The surface in play on this nicotinamidase from Coprothermobacter is an exposed, largely hydrophobic strand, the loops at either end of it, and a nearby tryptophan. A 63-residue minibinder covers the patch with a strand and a helix.

Target: MIDFQPTDGLIVVDIQRDFCPGGTLAVPQGDEIIDVVNRIIKKAEEAGSVIVYTRDWHPENHLSFKAYGGIWPPHCVQWTPGAEFHPQLYLSEKGIILDKGTHPEFEAYSGFQGTGLHQIFKDRGVNRVFVVGLATDYCVKETAVDALRYRYETFVVADAVKGVNVNPDDSQKALQHIEDMGGKVILSQELLP

Starting binder: RLLHITNMHVGKDVYEVDVEKDEDGIFEAYVYDANGEQIVDPFKDKDRDRALKKALAYLEARQ

All structures and binding effects here are computed, and only experiments could confirm them. The binder's first strand pairs backbone to backbone with the target's G95, I97 and D99, while its helix rests on the target's W79. Each step edits the running best, initially this starting design.

Step 1 is L2->E/K53->Q. The binder's L2 lies against the target's E93, G95 and I97, and its K53 against W79. The pair is predicted to be severely damaging. No reliable bound arrangement emerges, so contacts cannot be read, though a carboxylate beside the target's E93 is plausibly unwelcome.

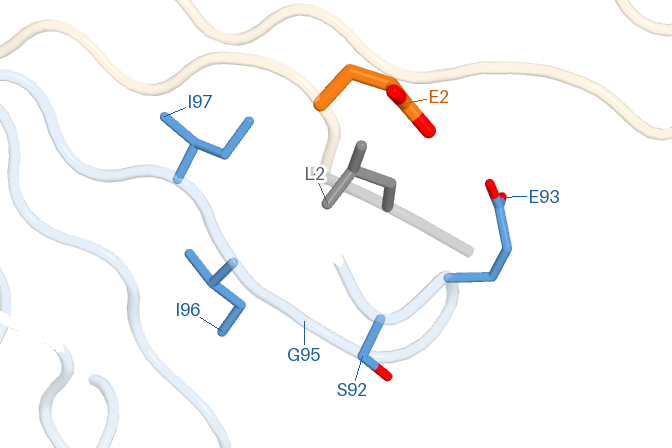
L2->E near target E93, G95 and I97, with the variant overlaid on the earlier pose (old side chain gray, new orange, target blue). Throughout, dashed lines are the polar contacts of just the one model drawn; a bond that most other predictions lack is treated as absent in the text.

Step 2, N7->S, changes a residue with a backbone hydrogen bond to the target's T102. It is predicted to be tolerated, with no real gain. Serine keeps that bond and adds another to T102, too little to displace the starting design.

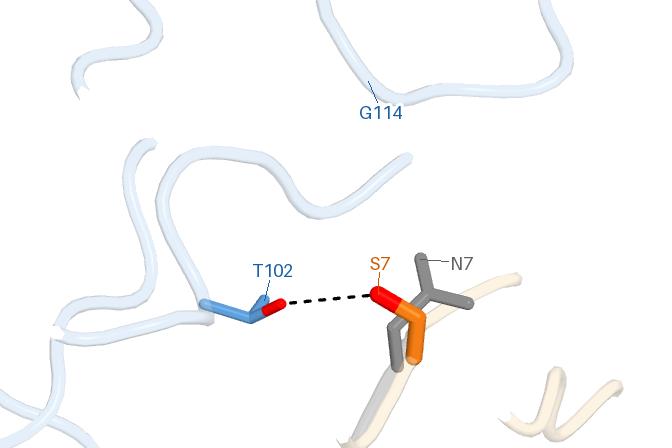
N7->S beside target T102 and G114.

Step 3 tries L3->H/H9->Y on the binder's strand. L3 pairs with the backbone of target G95 and I97, and H9 touches target H103. The modelled interface improves, and this becomes the running best. H3 keeps the pairing and leans on target I96, while Y9 stays against H103. The binder's K21 gains a salt bridge to target E93 as its R1 loses a backbone bond there. The added packing may help, but the edits cannot be credited separately.

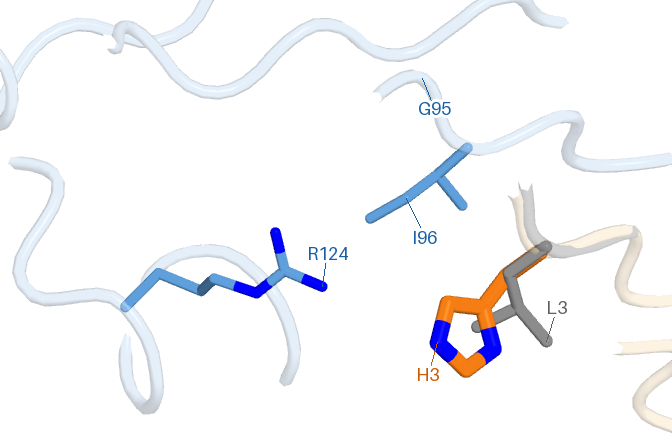
L3->H with target G95, I96 and R124.

Step 4 is H4->L/Y9->K. The binder's H4 hydrogen-bonds to target R55 and D99 and lies against I97, while Y9 meets H103. Predicted affinity is lower. K9 reaches target F106 as well as H103, but L4 retains only the I97 contact, and the K21 salt bridge goes. Leucine's inability to hydrogen-bond through its side chain is a likely cost.

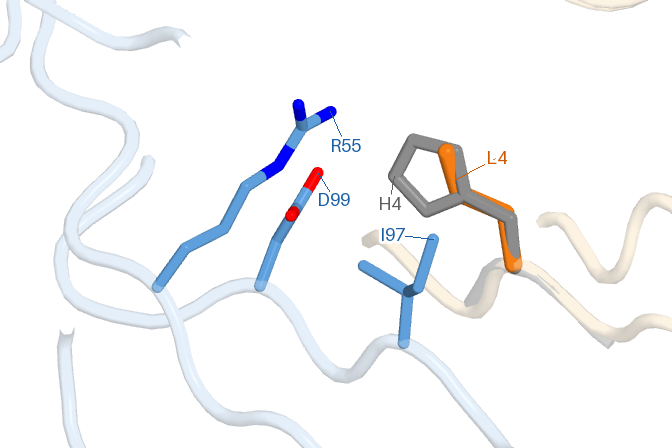
H4->L among target R55, I97 and D99.

In step 5, L2->A/D49->N alters the leucine covering target G95 and I97 and a helix residue touching W79. This is a poorer predicted binder. N49 still meets W79, and A2 keeps the backbone bond to target E93 but loses the packing, probably because a methyl group is too short.

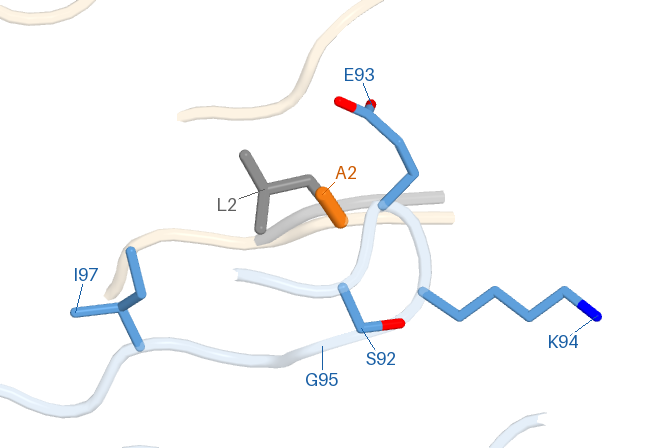
L2->A by the target stretch from S92 to I97.

Step 6, K53->F/L56->I, replaces helix residues that both rest on target W79. The modelled interface deteriorates sharply. Both newcomers still touch W79, and I56 also reaches target W57, so the contacts do not explain the drop.

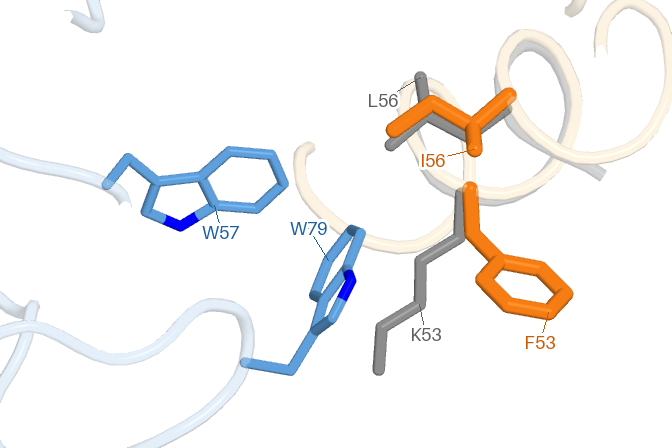
K53->F and L56->I with target W57 and W79.

Step 7 makes L52->F, at another of the binder's contacts with W79. Predicted binding is essentially unchanged, and the running best stands. The ring spans target W57 and W79, while the K21 salt bridge disappears. There seems to be room for more bulk here, but no net reward.

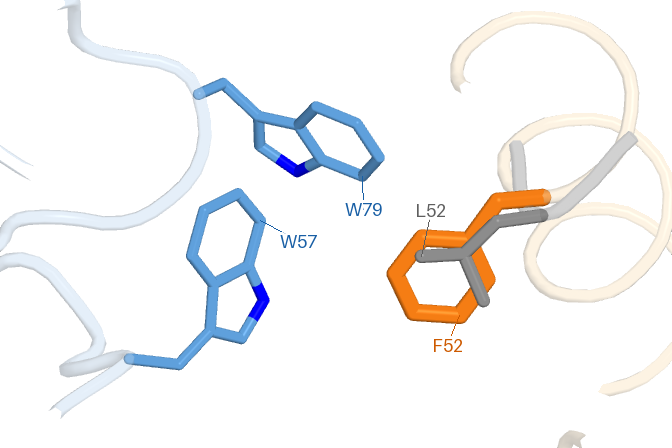
L52->F next to target W57 and W79.

Step 8 combines H3->N/R48->V. The binder's H3 leans on target I96, and its R48 sits near the similarly positive target R55. The combination is predicted to impair binding greatly. N3 keeps the backbone pairing but leaves I96, V48 makes no lasting contact, and the K21 salt bridge is lost. Any relief of repulsion appears to be outweighed, perhaps by losing the histidine ring.

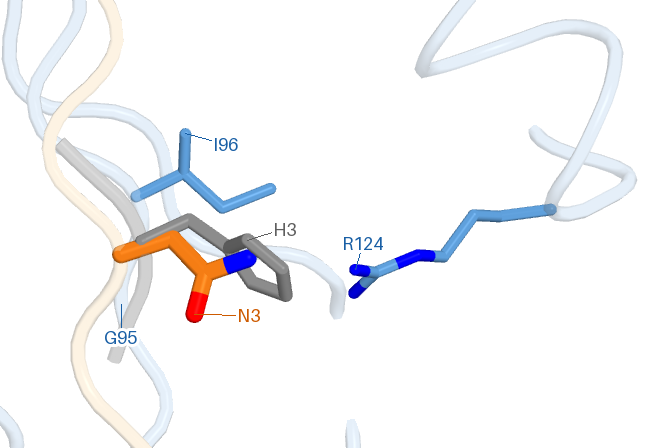
H3->N with target G95, I96 and R124.

Step 9 is I5->F/R48->Q. The binder's I5 pairs with the backbone of target I97 and D99 and touches L98, and R48 again starts near target R55. Predicted affinity is far lower. F5 spreads across target I96, L98 and I120, but H3 loses I96, Q48 finds no steady partner, and K21 leaves E93. The ring may crowd its strand neighbor, or the arginine may matter more than its contacts suggest.

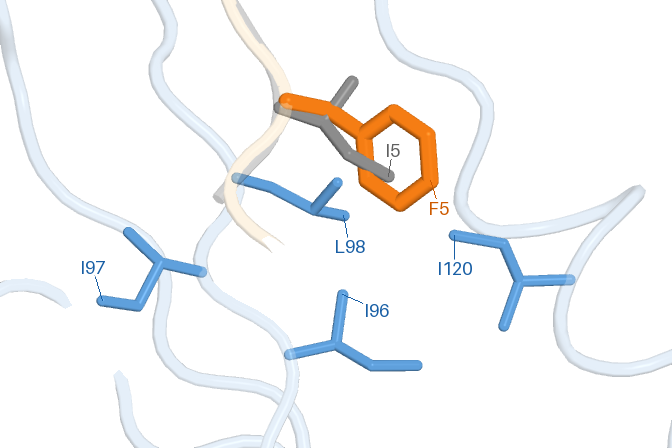
I5->F among target I96, I97, L98 and I120.

Step 10, H4->Q/Y9->K, revisits the histidine bonded to target R55 and D99 and the tyrosine on H103. It is predicted to be damaging. Q4 holds I97 and the D99 bond but releases R55. K9 adds target F106 and a salt bridge to E105, while K21's bridge is lost. Steps 4 and 10 both give up the R55 bond and both introduce K9, so either could be responsible.

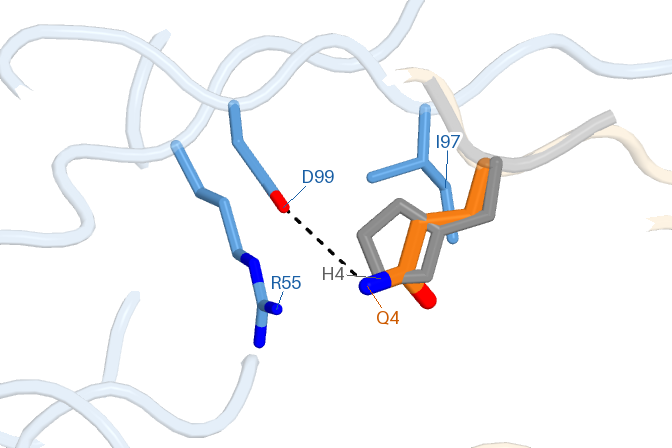
H4->Q among target R55, I97 and D99.

Step 11 brings R1->Y/T6->D. The binder's R1 only grazes the target's E93 to G95, while its T6 touches and hydrogen-bonds to D99. The variant is a much poorer predicted binder, with no dependable placement on the target. Setting an aspartate against D99 is a reasonable suspect, although the tyrosine is not cleared.

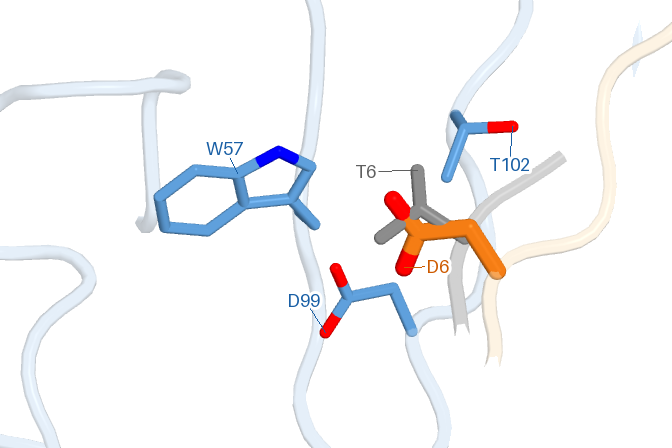
T6->D with target W57, D99 and T102.

Step 12 is K12->G/L56->P. The binder's K12 sits in a loop with no regular target contact, and its L56 rests on W79. The pair is predicted to be advantageous and is carried forward. G12 stays clear of the target, P56 only brushes W79, and D49 eases away from it, while Y9 picks up target T102. These contacts offer little explanation. Glycine and proline both change backbone preferences, so the binder may sit slightly differently.

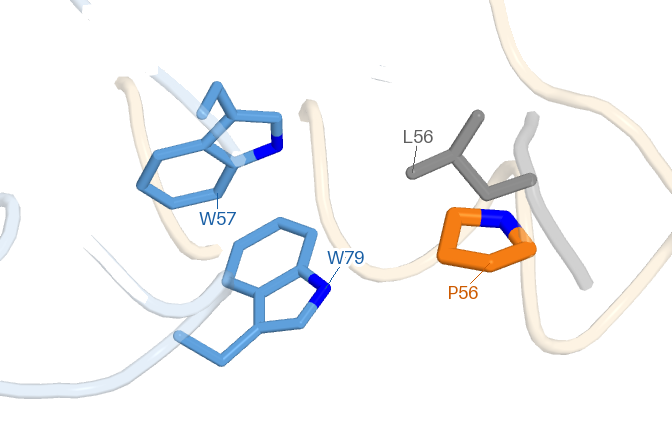
L56->P beside target W57 and W79.

Step 13 makes the lone edit L2->S, where leucine covers target G95 and I97 and bonds to the E93 backbone. The modelled interface deteriorates. S2 loses all of this and merely skims target I96, and neighboring H3 loses its G95 bond and I96 packing. The leucine seems to hold this end of the strand in place.

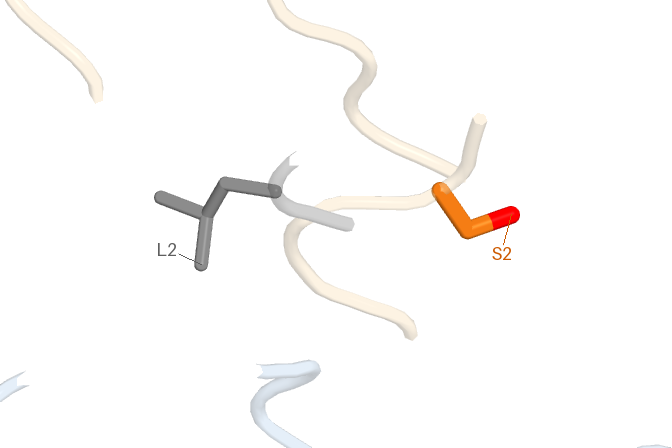
L2->S, with the old binder overlaid on the new pose and no target residue near enough to draw.

Step 14, L2->Q/K53->R, changes that same leucine and the lysine on target W79. Predicted affinity falls. R53 stays on W79, and Q2 keeps the E93 bond and adds one to the backbone of target S92. Its packing against G95 and I97 is gone, however, and a polar contact may be a poor trade for it.

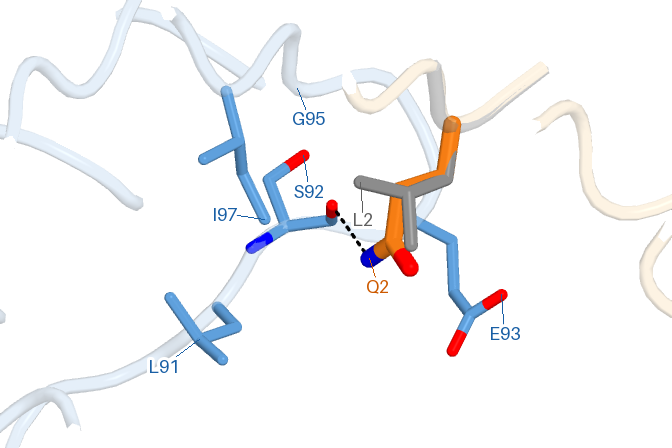
L2->Q with target L91, S92, E93, G95 and I97.

Step 15 tries R48->H/K53->R, at the helix positions near target R55 and on W79, respectively. This is predicted to impair binding. H48 has no stable partner, R53 keeps W79, and the K21 salt bridge drops out. The cause is unclear, since neither edit appears alone.

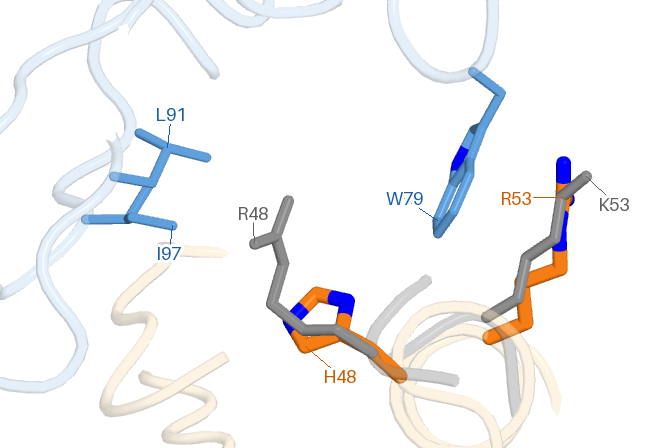
R48->H and K53->R with target W79, L91 and I97.

Step 16 is D49->P, at a helix position that now scarcely reaches target W79. The result is a better predicted binder and becomes the running best. P49 itself remains peripheral, but the binder's R48 now lies against target I97 and its P56 settles onto W79, while N7 loses a bond to target G114. Proline may help indirectly, by adjusting how the helix sits.

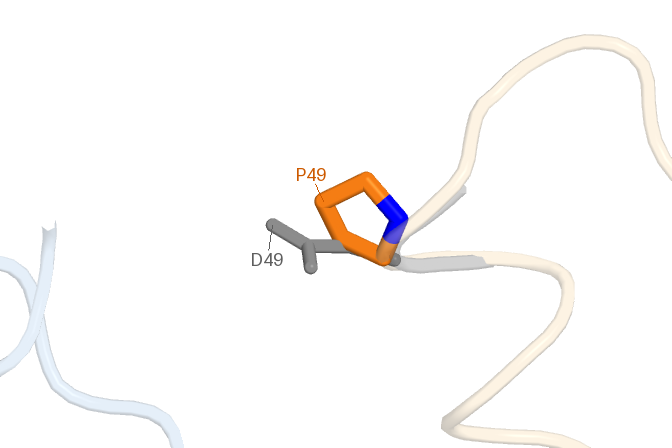
D49->P, with no target residue near enough to draw.

The best design overall carries L3->H/H9->Y/K12->G/D49->P/L56->P. It is a far better predicted binder than the start, with a confidently modelled interface.

Final binder: RLHHITNMYVGGDVYEVDVEKDEDGIFEAYVYDANGEQIVDPFKDKDRPRALKKAPAYLEARQ

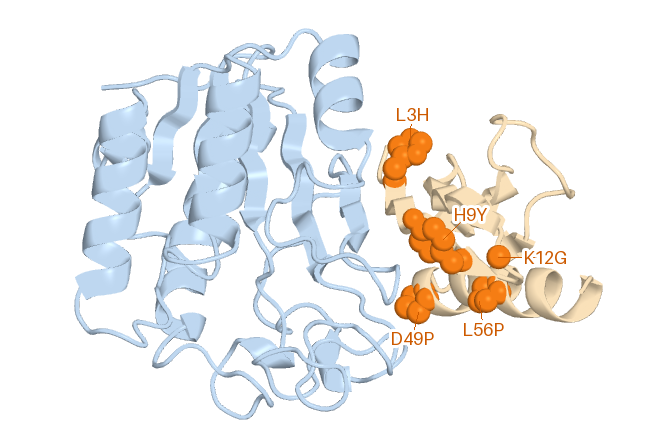
The final complex, with the target pale blue, the binder pale orange and the changed side chains as orange spheres.

For this target, the predictions favor a binder strand paired with G95, I97 and D99, anchored by leucine at position 2 against G95 and I97. Along that strand they favor histidine at 3 on target I96, histidine at 4 bridging R55 and D99, isoleucine at 5 on L98, threonine at 6 bonded to D99, and tyrosine at 9 by T102 and H103, though these preferences rest on combined edits. Position 7 accepts asparagine or serine.

On the binder's helix, they favor leucine or phenylalanine at 52 and lysine at 53 against target W79, with proline at 49 and, together with glycine at 12, proline at 56. Arginine at 48 is worth keeping despite the nearby target R55, as every variant replacing it fares worse, always alongside another edit. The predictions discourage small or polar residues at 2 and, more tentatively, acids facing target E93 or D99 and aromatic bulk at 5 or 53.